An antibody against a charged helical face of a HEPN domain

A surface that mixes charges with exposed hydrophobic side chains poses an awkward problem: a binder must cover the greasy parts without stranding polar groups away from water. The target here, a HEPN domain-containing protein from Clostridia, offered such a surface, built from helices and a histidine-bearing loop.

Target sequence: MDNLEVFKYRKDALFELIKEAFIEATKAHELLFKEPNGKQNEIIAALYLNKAISLMSAARSLYLSNYEILMRQEIENIFHTFNVFESEFLSNISTGHSHQWTDLEFLKFKESVETFIV

Starting antibody Fv: VH: QVHLVQSGAEVKEPGSSVTVSCKASGGSLRKHIVSWVRQAPGQGLEWMGGIIPLSGRATSAQRFQGRVTFTADESTTTVYMDLSSLRSDDTAVYYCAREIYYRSGELYDDDDDDEESWGQGTLVTVSS VL: EIVMTQSPATLSLSSGERATLSCRASRSVGSNLAWYQQKPGQAPRLLIYDASGRATGFSARFAGSGSGTEFTLTISSLQSEDSAIYYCQQESRFYLSTFGQGTKVEIK

All structures and outcomes were computed, not measured, with each effect coming from a comparison of predicted interfaces. Numbering runs sequentially along each chain. Antibody residues are marked VH or VL, and unmarked residues belong to the target. The starting design served as the first lead.

The first trial put serine in place of both VH Arg30 and VH Arg103. Scored against the target, the variant showed a predicted loss in affinity. The arginines had formed salt bridges with Glu111 and Glu88 respectively, and VH Arg103 had also hydrogen-bonded to Ser91 and His97. The short, neutral serines offered only a hydrogen bond from VH Ser103 to Ser87, probably poor compensation.

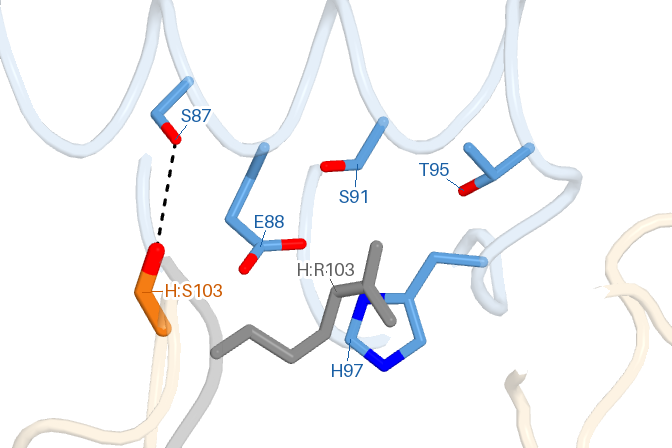
Serine in place of VH Arg103 near Ser87, Glu88 and His97, with the old side chain gray, the new one orange and target residues blue. The close-ups each come from a single predicted structure, whose polar contacts are dashed; only those that persist from model to model count as bonds in the text.

Next came alanine in place of VH Arg103 and aspartate in place of VL Glu91. The outcome was a predicted loss of binding. VH Ala103 made no lasting contact, while either acid at VL 91 only grazed the target, so the arginine's missing bonds seemed the likelier cause.

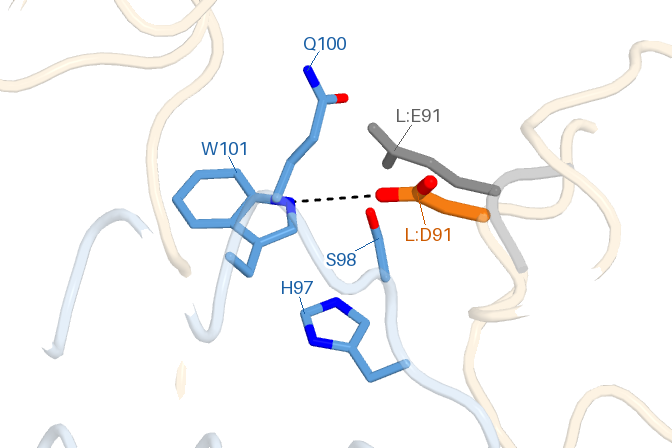
Aspartate in place of VL Glu91, near Ser98 and Trp101.

Proline in place of VH Lys31, with phenylalanine in place of VH Arg57, was predicted to be strongly affinity-reducing. The model could no longer place the antibody reliably. The old residues had paired with Glu111 and Asp103, and neither replacement could supply a charge or a side-chain hydrogen bond.

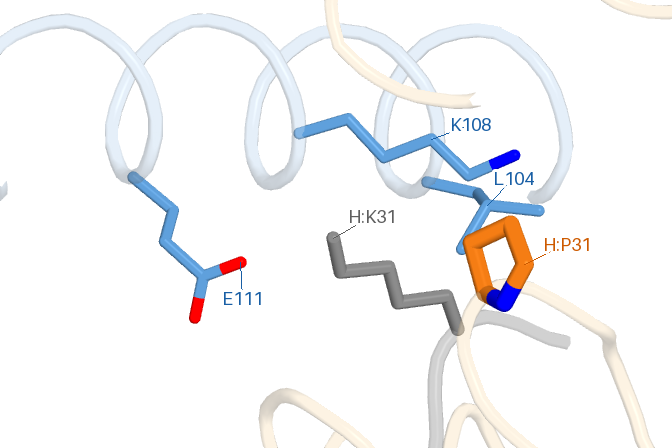
Proline in place of VH Lys31, overlaid on the earlier pose near Lys108 and Glu111.

The fourth trial used proline in place of VH Ile33 and leucine in place of VL Asn32. Computed affinity fell sharply, and the binding mode became uncertain. The isoleucine had rested on Gln100, Trp101 and Leu104. The asparagine had hydrogen-bonded to the backbone of Thr95 and Gly96, which leucine's side chain cannot do.

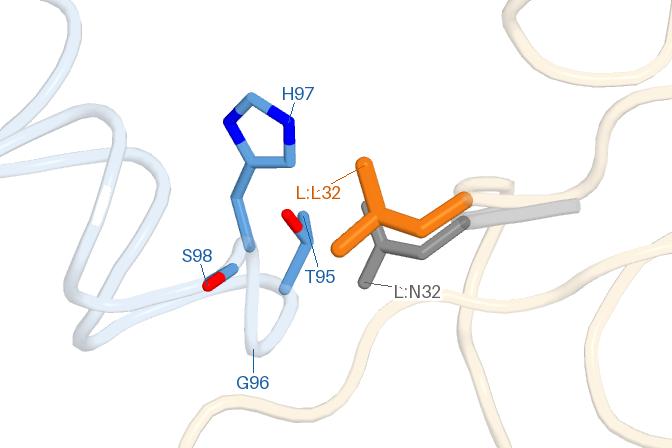
Leucine in place of VL Asn32, overlaid on the earlier pose beside Thr95 and Gly96.

With valine in place of VH Ile33 and serine in place of VL Asn32, the outcome was a large predicted loss of binding, again without a dependable pose. Both substitutions preserved the general chemistry but shortened the side chain, suggesting that reach mattered at one or both positions.

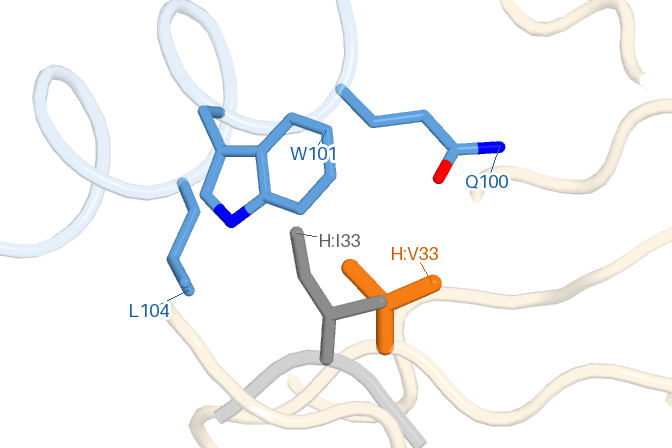
Valine in place of VH Ile33, near Gln100, Trp101 and Leu104.

Tyrosine in place of both VH Lys31 and VL Gly30 was predicted to be affinity-enhancing. VH Tyr31 traded the salt bridge to Glu111 for a hydrogen bond and lay against both Glu111 and Lys108. VL Tyr30 covered Thr95 and Gly96, where glycine had only brushed Thr95. The rings plausibly helped by burying more surface, and this variant became the current lead.

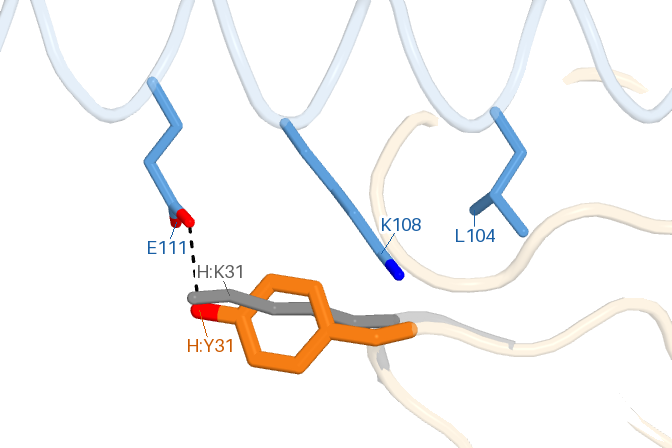
Tyrosine in place of VH Lys31, near Lys108 and Glu111.

The seventh trial combined proline in place of VH Ile33 with aspartate in place of VL Glu91. Scored against the target, it showed a predicted loss in affinity. VH Pro33 kept contact with Trp101 but lost Gln100, and new hydrogen bonds from VL Asp91 to Ser98 and Gln100 apparently did not compensate. The pose survived this proline, hinting that losing VL Asn32 had contributed to the fourth trial's collapse.

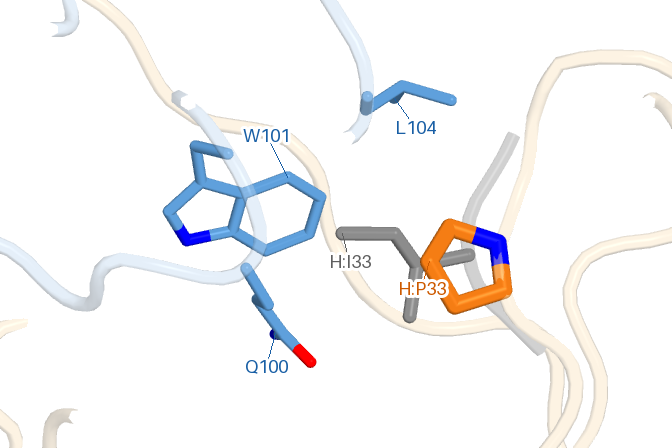
Proline in place of VH Ile33, near Gln100 and Trp101.

The outcome of glycine in place of VH Ser55 and asparagine in place of VH Tyr102 was a predicted gain in binding. Glycine gave up a contact with Leu107. VH Asn102 kept the tyrosine's contact with His97, added a hydrogen bond to it and touched Trp101. A compact polar residue may have suited this loop better, although neither change was tested alone. Both were carried forward.

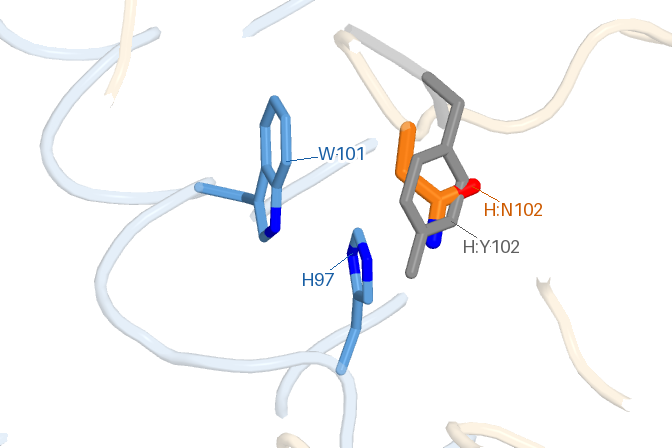
Asparagine in place of VH Tyr102, beside His97 and Trp101.

Leucine in place of VH Ile52, with arginine in place of VH Tyr108, was computed to be roughly affinity-neutral. The leucine retained Leu104 but let go of Asp103 and Leu107, and the arginine lost the tyrosine's hold on Asn83 and Val84. New contacts from VH Arg57 and VH Tyr101 may have balanced these losses. The current lead stayed.

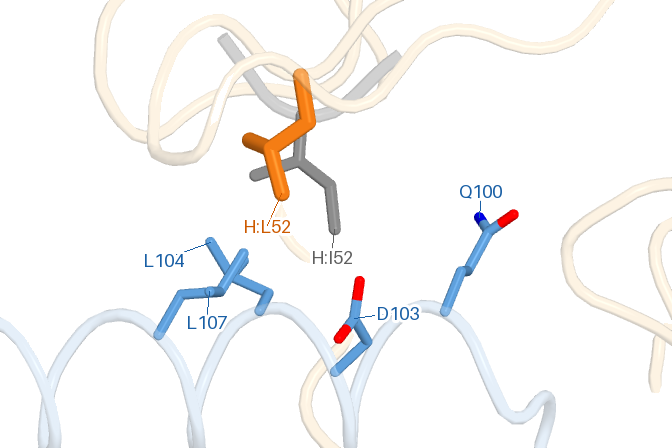
Leucine in place of VH Ile52, near Asp103, Leu104 and Leu107.

The tenth trial placed glutamine in place of VH Ile33 and alanine in place of VL Arg93. Predicted affinity dropped. The glutamine hydrogen-bonded to Gln100 but left Trp101. The arginine had made a salt bridge to Glu42 and hydrogen bonds to Asn92, Gly96 and His99, whereas alanine merely skimmed Ser98. Either loss could have accounted for the result.

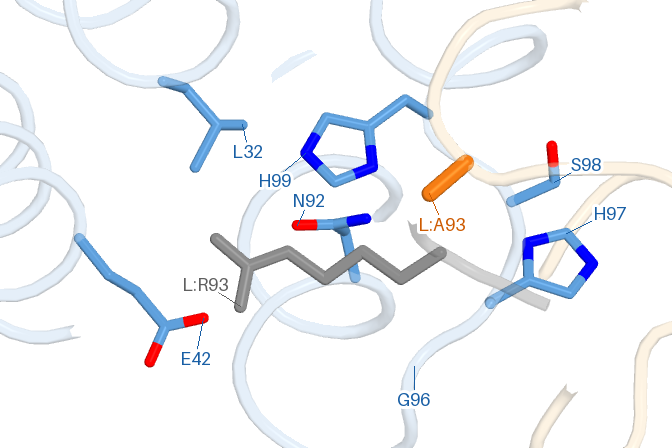
Alanine in place of VL Arg93, near Glu42, Asn92, Gly96 and His99.

For glutamate in place of VH Ile52 and glycine in place of VH Leu54, the outcome was a steep predicted loss of binding. No trustworthy pose emerged. The original pair had covered Leu104 and Leu107, so the changes presumably stripped away hydrophobic packing while bringing a negative charge close to Asp103.

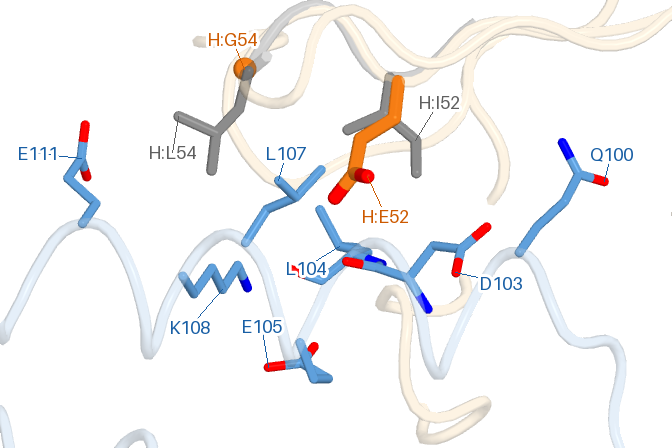
Glutamate in place of VH Ile52 and glycine in place of VH Leu54, overlaid on the earlier pose near Asp103, Leu104 and Leu107.

Leucine in place of VL Glu91, with tyrosine in place of VL Arg93, was predicted to be affinity-reducing. VL 91 remained peripheral. The tyrosine lay against Asn92, Gly96 and His99 and kept the backbone bond to Gly96, but lost the Glu42 salt bridge and the hydrogen bonds to Asn92 and His99. Bulk seemed unable to replace arginine's polar chemistry.

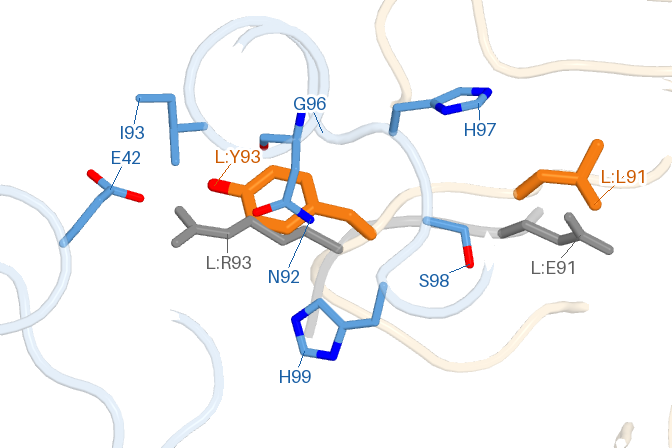
Leucine in place of VL Glu91 and tyrosine in place of VL Arg93, near Glu42, Asn92 and Gly96.

The thirteenth trial introduced phenylalanine in place of VH Leu54 and leucine in place of VH Arg57. Scored against the target, it showed a large predicted loss in affinity. The phenylalanine kept Leu107 but shifted from Lys108 to Glu111. VH Leu57 still touched Asp103 without pairing with its charge, probably a costly way to cover a carboxylate.

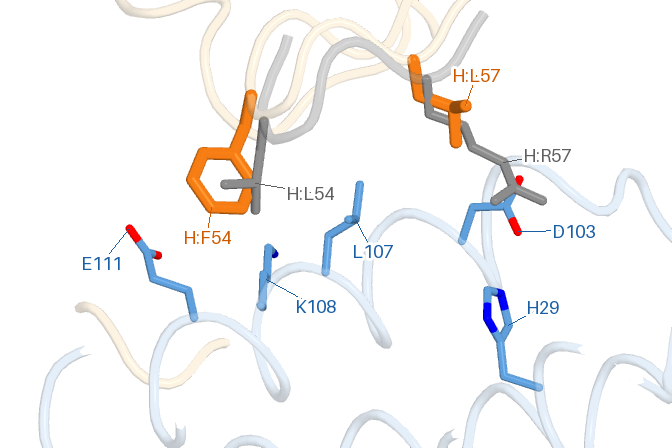
Phenylalanine in place of VH Leu54 and leucine in place of VH Arg57, near Asp103, Leu107 and Glu111.

The outcome of lysine in place of both VH Tyr31 and VH Arg57 was no real change in predicted binding. VH Lys31 restored the Glu111 salt bridge and still touched Lys108, while VH Lys57 stayed against Asp103 without a salt bridge. That particular bridge therefore looked dispensable, though the two changes might have offset each other. Neither was kept.

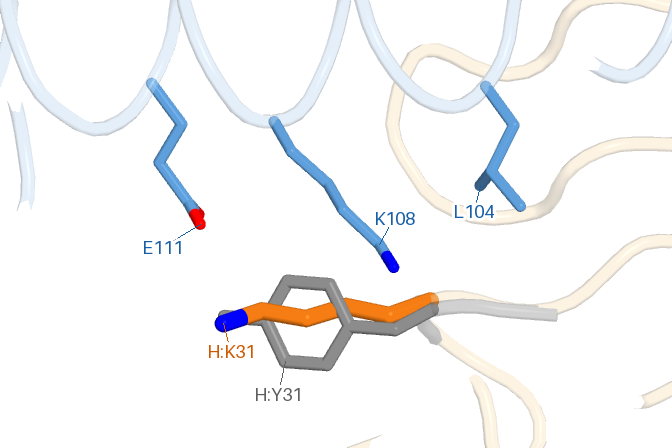
Lysine in place of VH Tyr31, near Lys108 and Glu111.

Serine in place of VH Leu54, threonine in place of VH Arg57 and leucine in place of VL Asn32 were together predicted to be strongly affinity-reducing. The complex could not be modelled with confidence. Packing on Leu107, pairing with Asp103 and bonding to the Thr95 and Gly96 backbone were all at stake, so no single cause stood out.

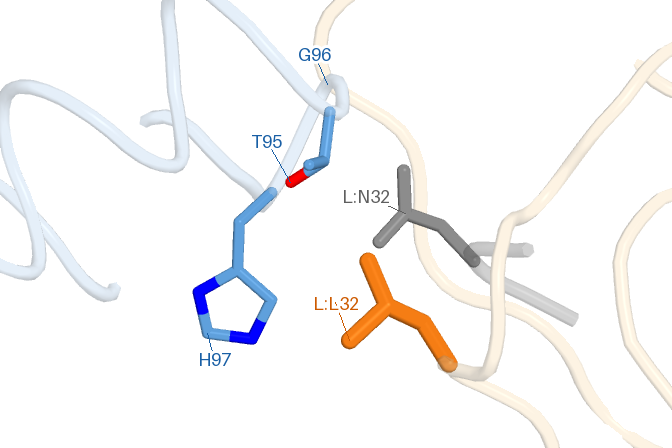
Leucine in place of VL Asn32, near Thr95, Gly96 and His97.

Another trial combined glutamate in place of VH Ile33, histidine in place of VH Arg57 and glutamine in place of VL Asn32. Computed affinity fell steeply, leaving no reliable pose. A charge where isoleucine had met Trp101, or an amide too long for the loop backbone, could have been responsible. The histidine's role could not be separated out.

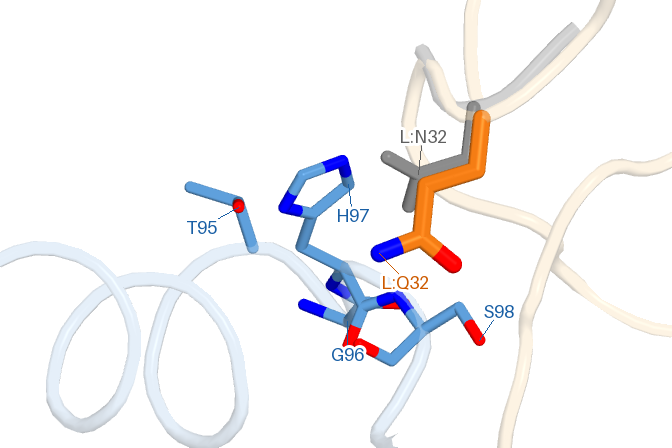
Glutamine in place of VL Asn32, overlaid on the earlier pose near Thr95 and Gly96.

The seventeenth trial brought histidine in place of VH Arg57, tryptophan in place of VH Arg103 and histidine in place of VH Tyr108. The outcome was a predicted gain in binding. VH His57 swapped the Asp103 salt bridge for a hydrogen bond and also touched Leu107. VH Arg103 had no stable contact in the current lead, whereas tryptophan spread across Val84, Ser87 and Glu88. These additions apparently outweighed VH His108 losing Asn83 and Val84, and all three substitutions were kept.

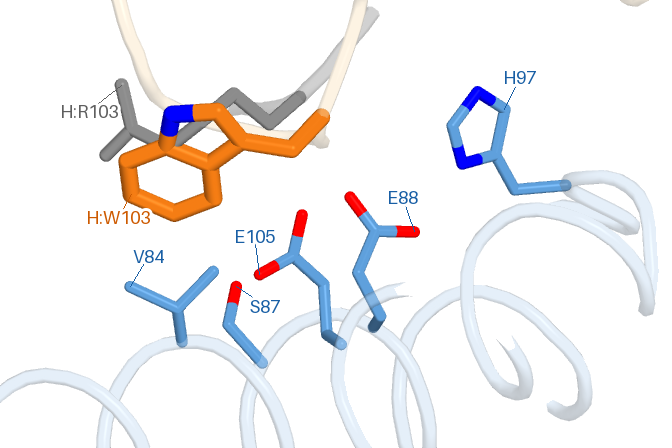
Tryptophan in place of VH Arg103, near Val84, Ser87 and Glu88.

That variant was the best overall, with a confidently modelled interface and predicted binding far better than the start. It carried VH Tyr31, Gly55, His57, Asn102, Trp103 and His108, along with VL Tyr30.

Final design: VH: QVHLVQSGAEVKEPGSSVTVSCKASGGSLRYHIVSWVRQAPGQGLEWMGGIIPLGGHATSAQRFQGRVTFTADESTTTVYMDLSSLRSDDTAVYYCAREIYNWSGELHDDDDDDEESWGQGTLVTVSS VL: EIVMTQSPATLSLSSGERATLSCRASRSVYSNLAWYQQKPGQAPRLLIYDASGRATGFSARFAGSGSGTEFTLTISSLQSEDSAIYYCQQESRFYLSTFGQGTKVEIK

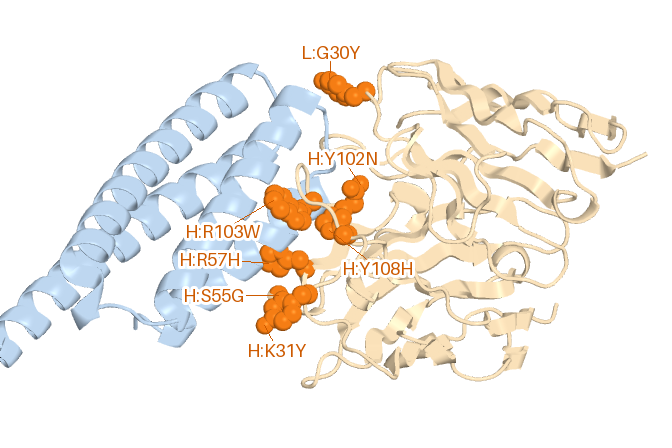
The whole final complex, with the target pale blue, the antibody pale orange and side chains that differ from the start as orange spheres.

Because substitutions always came in groups, the preferences at individual positions remained inferences. On the helices, the predictions favored aliphatic side chains at VH 33, 52 and 54 over Trp101, Leu104 and Leu107, flanked by polar partners for the acids: histidine, arginine or lysine at VH 57 for Asp103, and tyrosine or lysine at VH 31 for Glu111. They also favored tryptophan at VH 103 over Val84, with VH Tyr101 retained against Trp101, Glu105 and Lys108.

Around the loop, they favored VL Asn32 for backbone hydrogen bonds, VL Arg93 for Glu42 and Asn92, VL Tyr30 over Thr95 and Gly96, and VH Asn102 beside His97. They argued against putting acids or smaller residues on the hydrophobic patch, covering Asp103 with a purely nonpolar side chain, or replacing VL Asn32 or VL Arg93.